# Reviewing a minibinder against a Streptomyces TetR/AcrR protein

The target is a protein from an unclassified Streptomyces that contains the C-terminal domain of a TetR/AcrR family transcriptional regulator.

Target sequence: MNTVLWHIRTKDRLLGLMADSVLGEVDLEDLPGDWREQAAELLRRLRQAMLGHRDGALLVAGTFPVEPNTPAFSERLVTLLFEGCPTRKSAAWTSWSLFCFTLGLVQEEQATPAEFHDRLRETLDEQHFPGRQSVLEDYVSIDYGERFDFGIEQILHSAPATKPRPQTAK

Starting binder, 84 residues: MNFEELDDEELEEAFIEIVLQIIEENSESGESFLASSNSNPFDFSGFSEEKKEEIKDLFRVVIRKSKDVLIRTAARFLLDKLLQ

Structure prediction before any mutation:
Amino acid sequence: MNTVLWHIRTKDRLLGLMADSVLGEVDLEDLPGDWREQAAELLRRLRQAMLGHRDGALLVAGTFPVEPNTPAFSERLVTLLFEGCPTRKSAAWTSWSLFCFTLGLVQEEQATPAEFHDRLRETLDEQHFPGRQSVLEDYVSIDYGERFDFGIEQILHSAPATKPRPQTAK
Amino acid sequence: MNFEELDDEELEEAFIEIVLQIIEENSESGESFLASSNSNPFDFSGFSEEKKEEIKDLFRVVIRKSKDVLIRTAARFLLDKLLQ
Repeated sequence: MNTVLWHIRTKDRLLGLMADSVLGEVDLEDLPGDWREQAAELLRRLRQAMLGHRDGALLVAGTFPVEPNTPAFSERLVTLLFEGCPTRKSAAWTSWSLFCFTLGLVQEEQATPAEFHDRLRETLDEQHFPGRQSVLEDYVSIDYGERFDFGIEQILHSAPATKPRPQTAK
Repeated sequence: MNFEELDDEELEEAFIEIVLQIIEENSESGESFLASSNSNPFDFSGFSEEKKEEIKDLFRVVIRKSKDVLIRTAARFLLDKLLQ
């Protein structure tokens, strides 16, 4: 007979195994181009894996990583970022930024009702929010693929891709 | 077994127990069984047709009635795999 604590731990582990299975659909091989292009493609494959399952992003977001596929994905991504990030901290935090952005955007895409953006457009007609009003059509865009590409590219270009300033040559 | 009569706690417990059985049929442990690159982590071939029908019934009830969104999502994920 399961205790309440054992039940909660078992549930979390089972959900984690299912989320790890989604991560296992991500092909880690044959990434094209330079490290930025390879990182972007890796995250695109993650997006596609989660979109392939109803509420796949919710499943991944609701769990903690379990072996083996989740650490394999993370290892591949962080080592790509070593090529462009000047510090280990920068690589680690850039990888988390990429992962969290991808997860959050897919979760929005999968959770958002069909009429939400039309209703959002109606609430943005209020005169109290002129900044949001001035960008209304882009703000309510449902082109999640384009928003994904934009966000990934912003994170990868804002990652410290500039080499650290060397101490001056001598 | 009539899964429609289970309360939410009983239904979730039944779901967890059946998933543990599936994992034991496919792997050495419930922590990670994906070490094999070519194994199906959620393979139902080890169950009789009668057991598979019981599992489908349970998953359908969980999808309809569980109060936990992640449990409903997990049941849908597994049911889709079972129906393939």

The site is mostly helical, comprising target residues from Trp6 to Val22 along with Leu58, Leu59 and Gly62, plus the loop residues His53, Arg54 and Asp55. The binder meets it mainly through its first and third helices. All structures here are models, and all binding effects are predicted from them rather than measured.

## 1. Serine 37 to proline

Mutating binder serine 37 to proline leaves predicted binding about equal to that of the starting design. Neither residue makes steady contact with the target, which may be why this loop accepts a more rigid backbone.

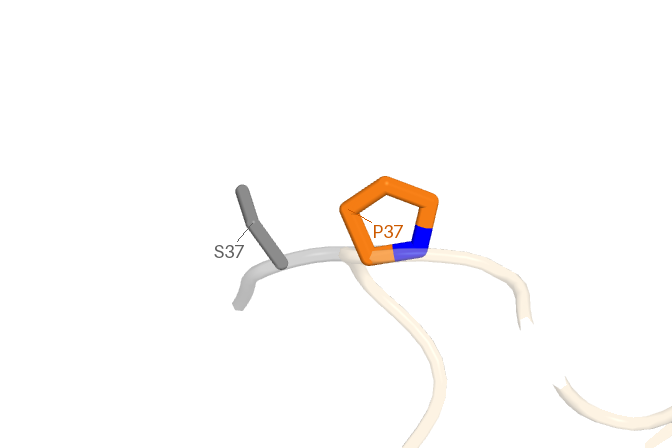
Serine 37 to proline, with the old binder overlaid on the new pose; old side chains are gray, new ones orange and target residues blue, though none is near enough to draw here. Here and below, any dashes link polar atoms that lie close in one sampled model; a bond that most other predictions lack is treated as absent in the text.

## 2. Glutamate 12 to glycine, phenylalanine 77 to histidine

In terms of binding, mutating glutamate 12 to glycine and phenylalanine 77 to histidine presumably makes the binder far inferior to the running best. Binder Glu12 originally hydrogen-bonds to target His7 and forms a salt bridge with Lys11, while binder Phe77 rests against target Met18 and His53. The mutant cannot be placed reliably. A weakened helix or a more polar ring could each be responsible.

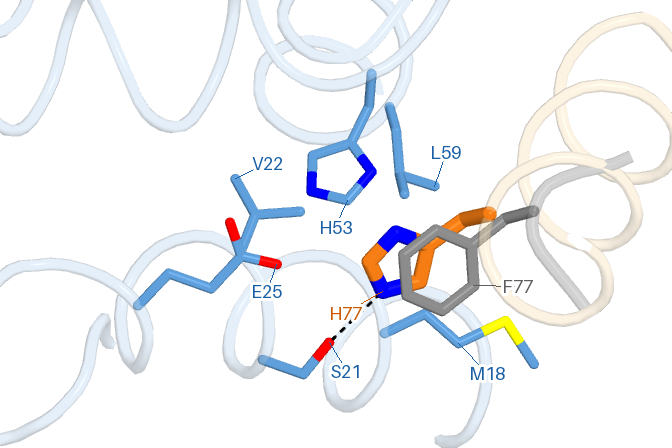
Phenylalanine 77 to histidine, with target Met18, Val22, His53 and Leu59.

## 3. Glutamate 12 to aspartate, isoleucine 23 to valine

Given glutamate 12 to aspartate and isoleucine 23 to valine, the mutant is expected to surpass the running best. The shorter binder Asp12 only grazes target His7 and lacks the salt bridge, so that bridge appears dispensable. The pose shifts, bringing binder Val23 against target Leu17 and binder Phe15 against target Leu14. Improved nonpolar packing may explain the gain, and both mutations carry forward.

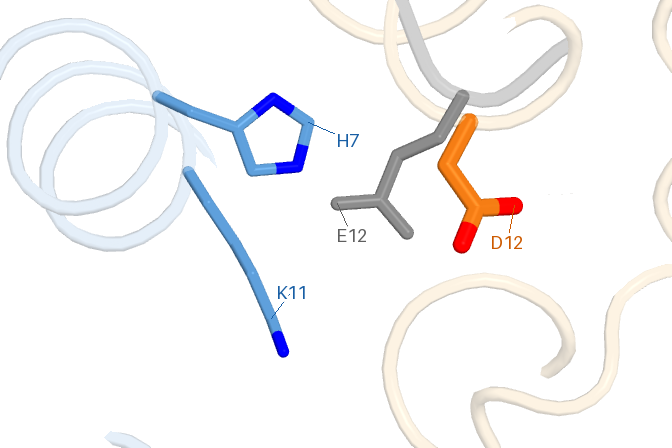
Glutamate 12 to aspartate, with target His7 and Lys11.

## 4. Phenylalanine 15 to asparagine, leucine 70 to tyrosine

After phenylalanine 15 to asparagine and leucine 70 to tyrosine, predicted affinity is lower. Binder Tyr70 keeps the leucine's contacts with target Leu15 and Leu58, but the small, polar Asn15 of the binder loses hold of target Leu14. That loss is a plausible cause, though the tyrosine's bulk may contribute.

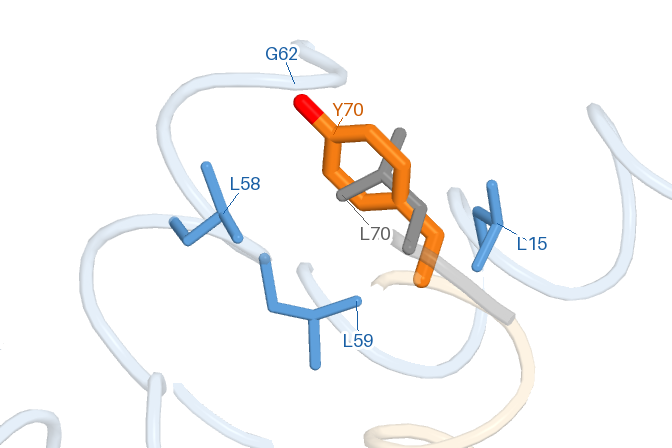
Leucine 70 to tyrosine, with target Leu15, Leu58, Leu59 and Gly62.

## 5. Valine 23 to isoleucine, alanine 74 to glutamate

One would expect the mutant combining valine 23 to isoleucine and alanine 74 to glutamate to bind far more weakly than the running best. No dependable pose emerges. Binder Ala74 lies against target Met18, in greasy surroundings where a long, charged side chain should be costly. Glutamate is the likelier culprit, since Ile23 merely restores the starting residue.

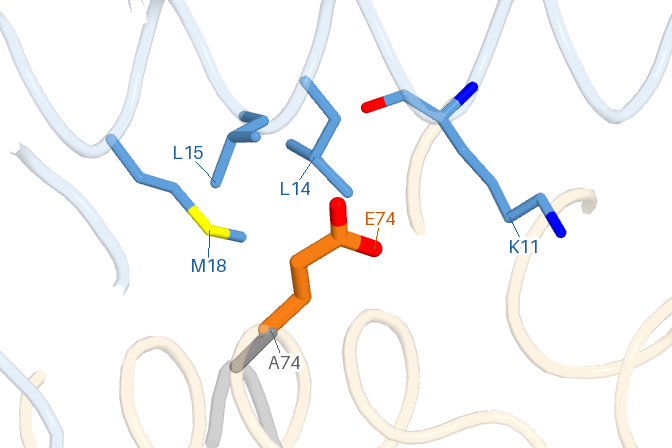
Alanine 74 to glutamate, with target Lys11, Leu14, Leu15 and Met18.

## 6. Valine 23 to isoleucine, leucine 70 to isoleucine

Valine 23 to isoleucine with leucine 70 to isoleucine is predicted to be worse than the running best. Binder Ile23 still touches target Leu17. Binder Ile70 keeps target Leu15 but trades Leu58 for Lys11, and binder Leu78 leaves target Met18. Branching nearer the backbone may fit position 70 poorly, and a new salt bridge from binder Lys81 to target Glu25 does not compensate.

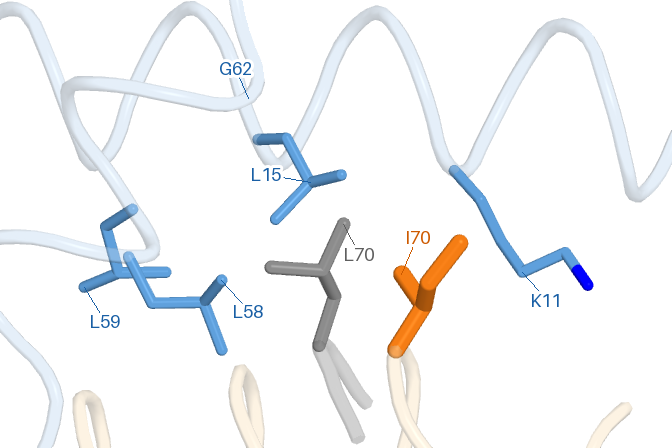
Leucine 70 to isoleucine, with target Lys11, Leu15, Leu58 and Gly62.

## 7. Glutamate 13 to methionine, isoleucine 16 to threonine

For binding, glutamate 13 to methionine with isoleucine 16 to threonine presumably puts the mutant on par with the running best. Binder Met13 leans on target His7, which the glutamate only brushes. Binder Thr16 touches target Leu14 in place of the isoleucine's partners, Thr10 and Lys11. Gains and losses may cancel.

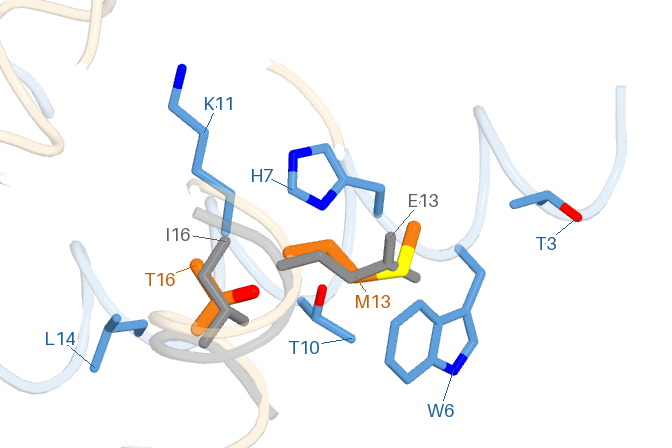
Glutamate 13 to methionine and isoleucine 16 to threonine, with target His7, Thr10, Lys11 and Leu14.

## 8. Isoleucine 71 to lysine, alanine 74 to serine

Given isoleucine 71 to lysine and alanine 74 to serine, binding is expected to fall short of the running best. Binder Ile71 lies along target Lys11, whereas Lys71 finds no steady partner, perhaps through charge repulsion. Binder Ser74 still meets target Met18 but brings a hydroxyl to a nonpolar surface. The pose also moves, taking binder Phe15 and Leu20 off target Leu14.

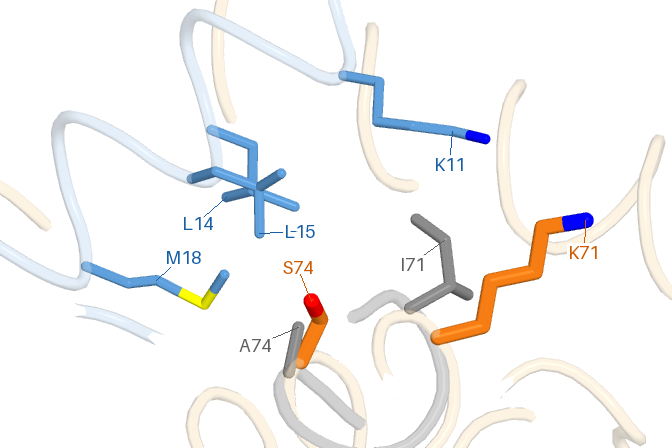
Isoleucine 71 to lysine and alanine 74 to serine, with target Lys11, Leu14, Leu15 and Met18.

## 9. Isoleucine 16 to valine, alanine 74 to glycine

After isoleucine 16 to valine and alanine 74 to glycine, computed affinity is higher. Binder Val16 keeps target Thr10 and Lys11 and adds Leu14. Binder Gly74 only skims target Met18 and Leu59, while binder Phe15 now reaches target Met18. Smaller residues may let the helices settle more snugly, though neither mutation can be credited alone. Both join the running best.

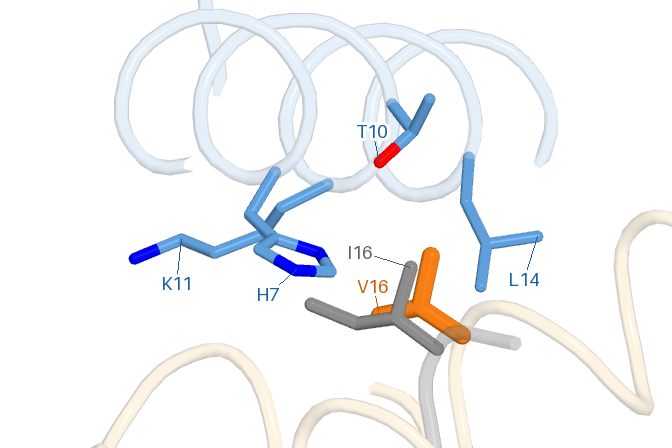
Isoleucine 16 to valine, with target His7, Thr10, Lys11 and Leu14.

## 10. Phenylalanine 33 to histidine

One would expect the phenylalanine 33 to histidine mutant to bind about as tightly as the running best. Neither ring in this binder loop engages the target consistently, so the added polarity seems to matter little.

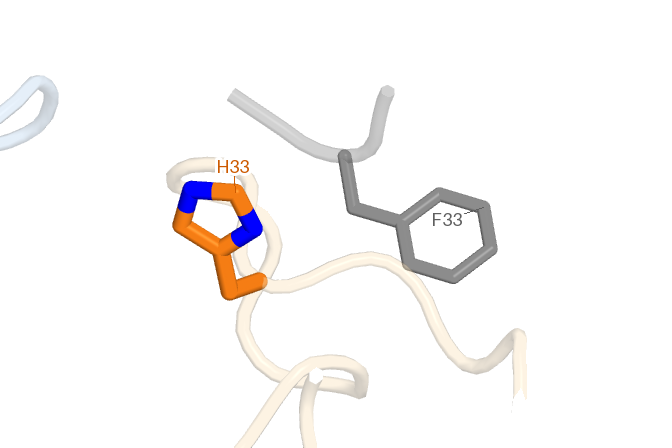
Phenylalanine 33 to histidine, with the old binder overlaid on the new pose and no target residue near enough to draw.

## 11. Phenylalanine 77 to tyrosine

Phenylalanine 77 to tyrosine is predicted to be roughly equivalent to the running best. Either binder ring lies against target Met18, Val22, His53 and Leu59. The ring apparently does the work, and the hydroxyl is tolerated without clear benefit.

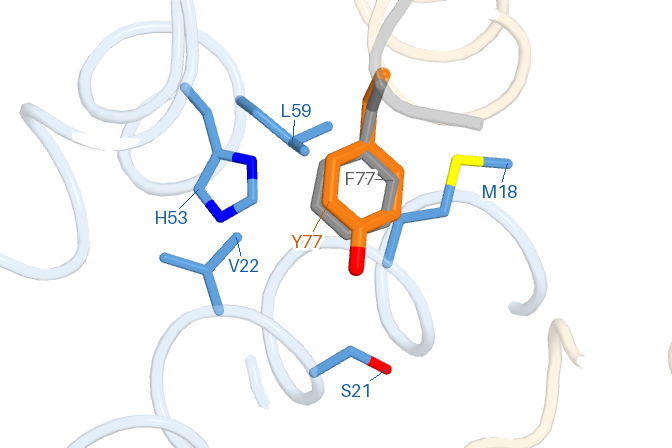
Phenylalanine 77 to tyrosine, with target Met18, Val22, His53 and Leu59.

## 12. Valine 23 to isoleucine

In binding terms, valine 23 to isoleucine presumably leaves the binder level with the running best. The pose shifts, but either binder residue only grazes target Leu17, with isoleucine also brushing Leu14. This suggests that the partner mutations drive the losses in mutants 5 and 6, although the background has since changed.

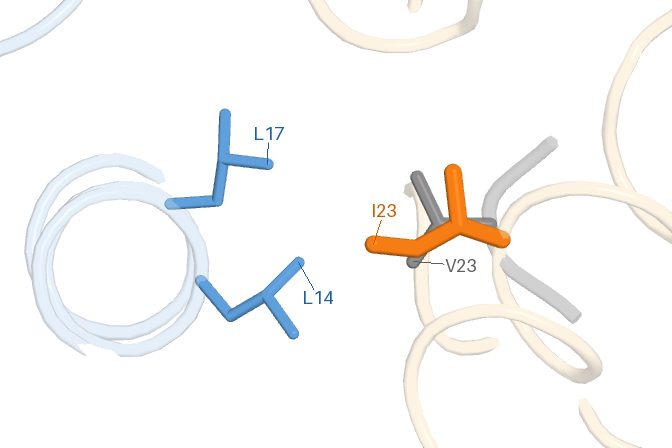
Valine 23 to isoleucine, with target Leu14 and Leu17.

## 13. Phenylalanine 15 to histidine

Given phenylalanine 15 to histidine, the mutant is expected to trail the running best in binding. Binder Phe15 covers target Leu14 and Met18, while histidine holds neither. Together with the earlier asparagine, this single mutation suggests that the position needs a hydrophobic side chain.

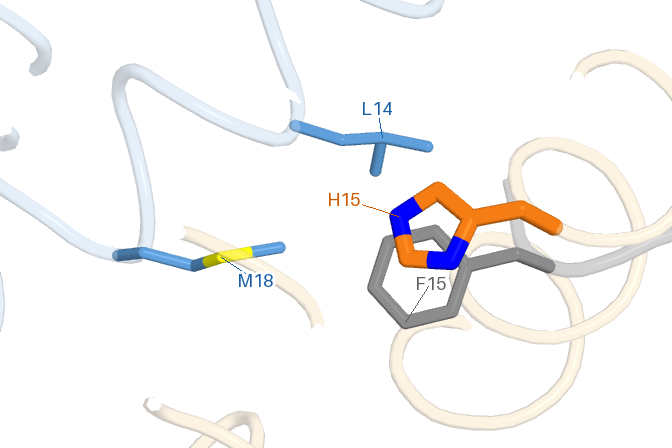
Phenylalanine 15 to histidine, with target Leu14 and Met18.

## 14. Glutamate 17 to tyrosine, valine 19 to phenylalanine

After glutamate 17 to tyrosine and valine 19 to phenylalanine, predicted affinity is much lower. Binder Tyr17 firms up a marginal contact with target Trp6, and binder Phe19 adds target Met18 to the valine's contact with Leu14. However, the pose shifts, and binder Phe15 and Val16 lose target Leu14. Crowding is possible, but the contacts do not explain so large a drop.

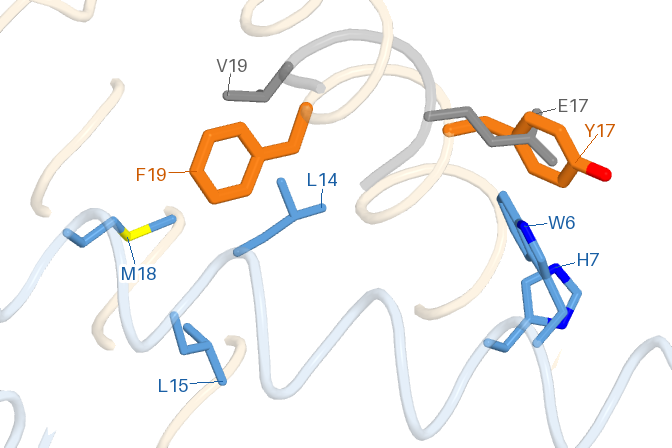
Glutamate 17 to tyrosine and valine 19 to phenylalanine, with target Trp6, His7, Leu14 and Met18.

## 15. Threonine 73 to valine

One would expect the threonine 73 to valine mutant to bind more tightly than the running best. Binder Thr73 touches target Leu59, and Val73 extends this to Asp55 and Leu58. Replacing a hydroxyl with a methyl preserves the shape and probably suits the target's leucines better. The mutation carries forward.

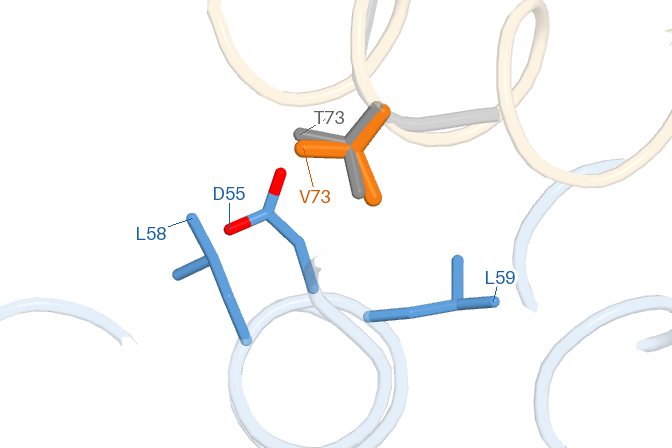
Threonine 73 to valine, with target Asp55, Leu58 and Leu59.

## 16. Isoleucine 71 to phenylalanine, leucine 78 to glutamine

Isoleucine 71 to phenylalanine with leucine 78 to glutamine is predicted to be far worse than the running best. Binder Phe71 still meets target Lys11, and binder Gln78 still meets target Met18, so these contacts alone do not explain the loss. The ring may be too bulky, or the amide too polar beside methionine.

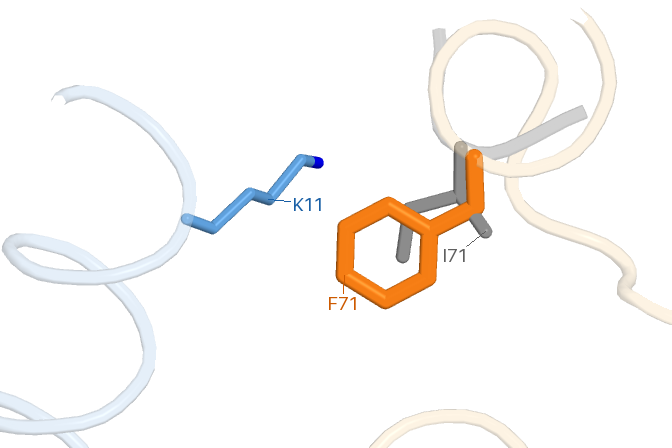
Isoleucine 71 to phenylalanine, with target Lys11.

## 17. Leucine 34 to proline, serine 36 to glutamate

As for binding, leucine 34 to proline with serine 36 to glutamate presumably leaves the mutant on par with the running best. Binder Leu34 only brushes target Arg13, and Ser36 has no steady partner. Neither replacement engages the target, so this loop again seems permissive.

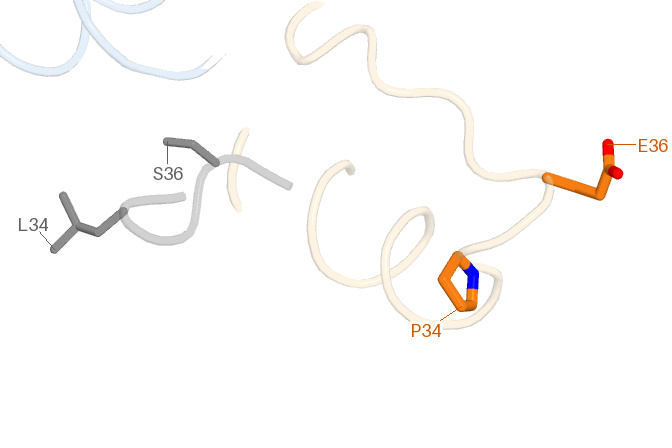
Leucine 34 to proline and serine 36 to glutamate, with the old binder overlaid on the new pose and no target residue near enough to draw.

## The resulting design

Mutant 15 is the best overall, carrying Asp12, Val16, Val23, Val73 and Gly74. Its interface is modelled with confidence, and its predicted binding is far better than the starting design's.

Final sequence: MNFEELDDEELDEAFVEIVLQIVEENSESGESFLASSNSNPFDFSGFSEEKKEEIKDLFRVVIRKSKDVLIRVGARFLLDKLLQ

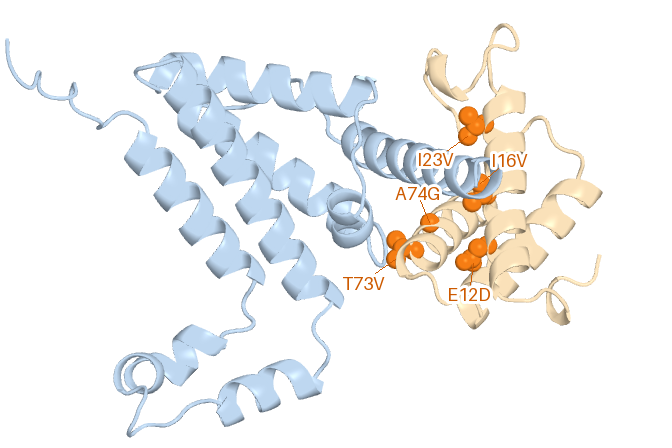
The final complex, with the target pale blue, the binder pale orange and the side chains that differ from the start as orange spheres.

## What this target wants

The predictions favor a close, nonpolar fit around target Leu14 and Met18. The binder's first helix supplies Phe15, Val19, Leu20 and Val23 there, helped by loop residue Phe42, while its Val16 sits against target Thr10 and Lys11.

On the binder's third helix, they favor leucine at 70 and valine at 73, both against target Leu58, and a very small residue at 74. Phenylalanine or tyrosine suits 77, and aliphatic side chains appear best at 71 and 78. Binder Asp68 keeps a salt bridge with target Lys11, but the one from position 12 seems unnecessary. The loop positions tried between 33 and 37 tolerate change.

The predictions disfavor polar residues at binder position 15. They also caution against polarity at 71, 74, 77 and 78 and larger rings at 17, 19, 70 and 71, though these warnings rest on paired mutations.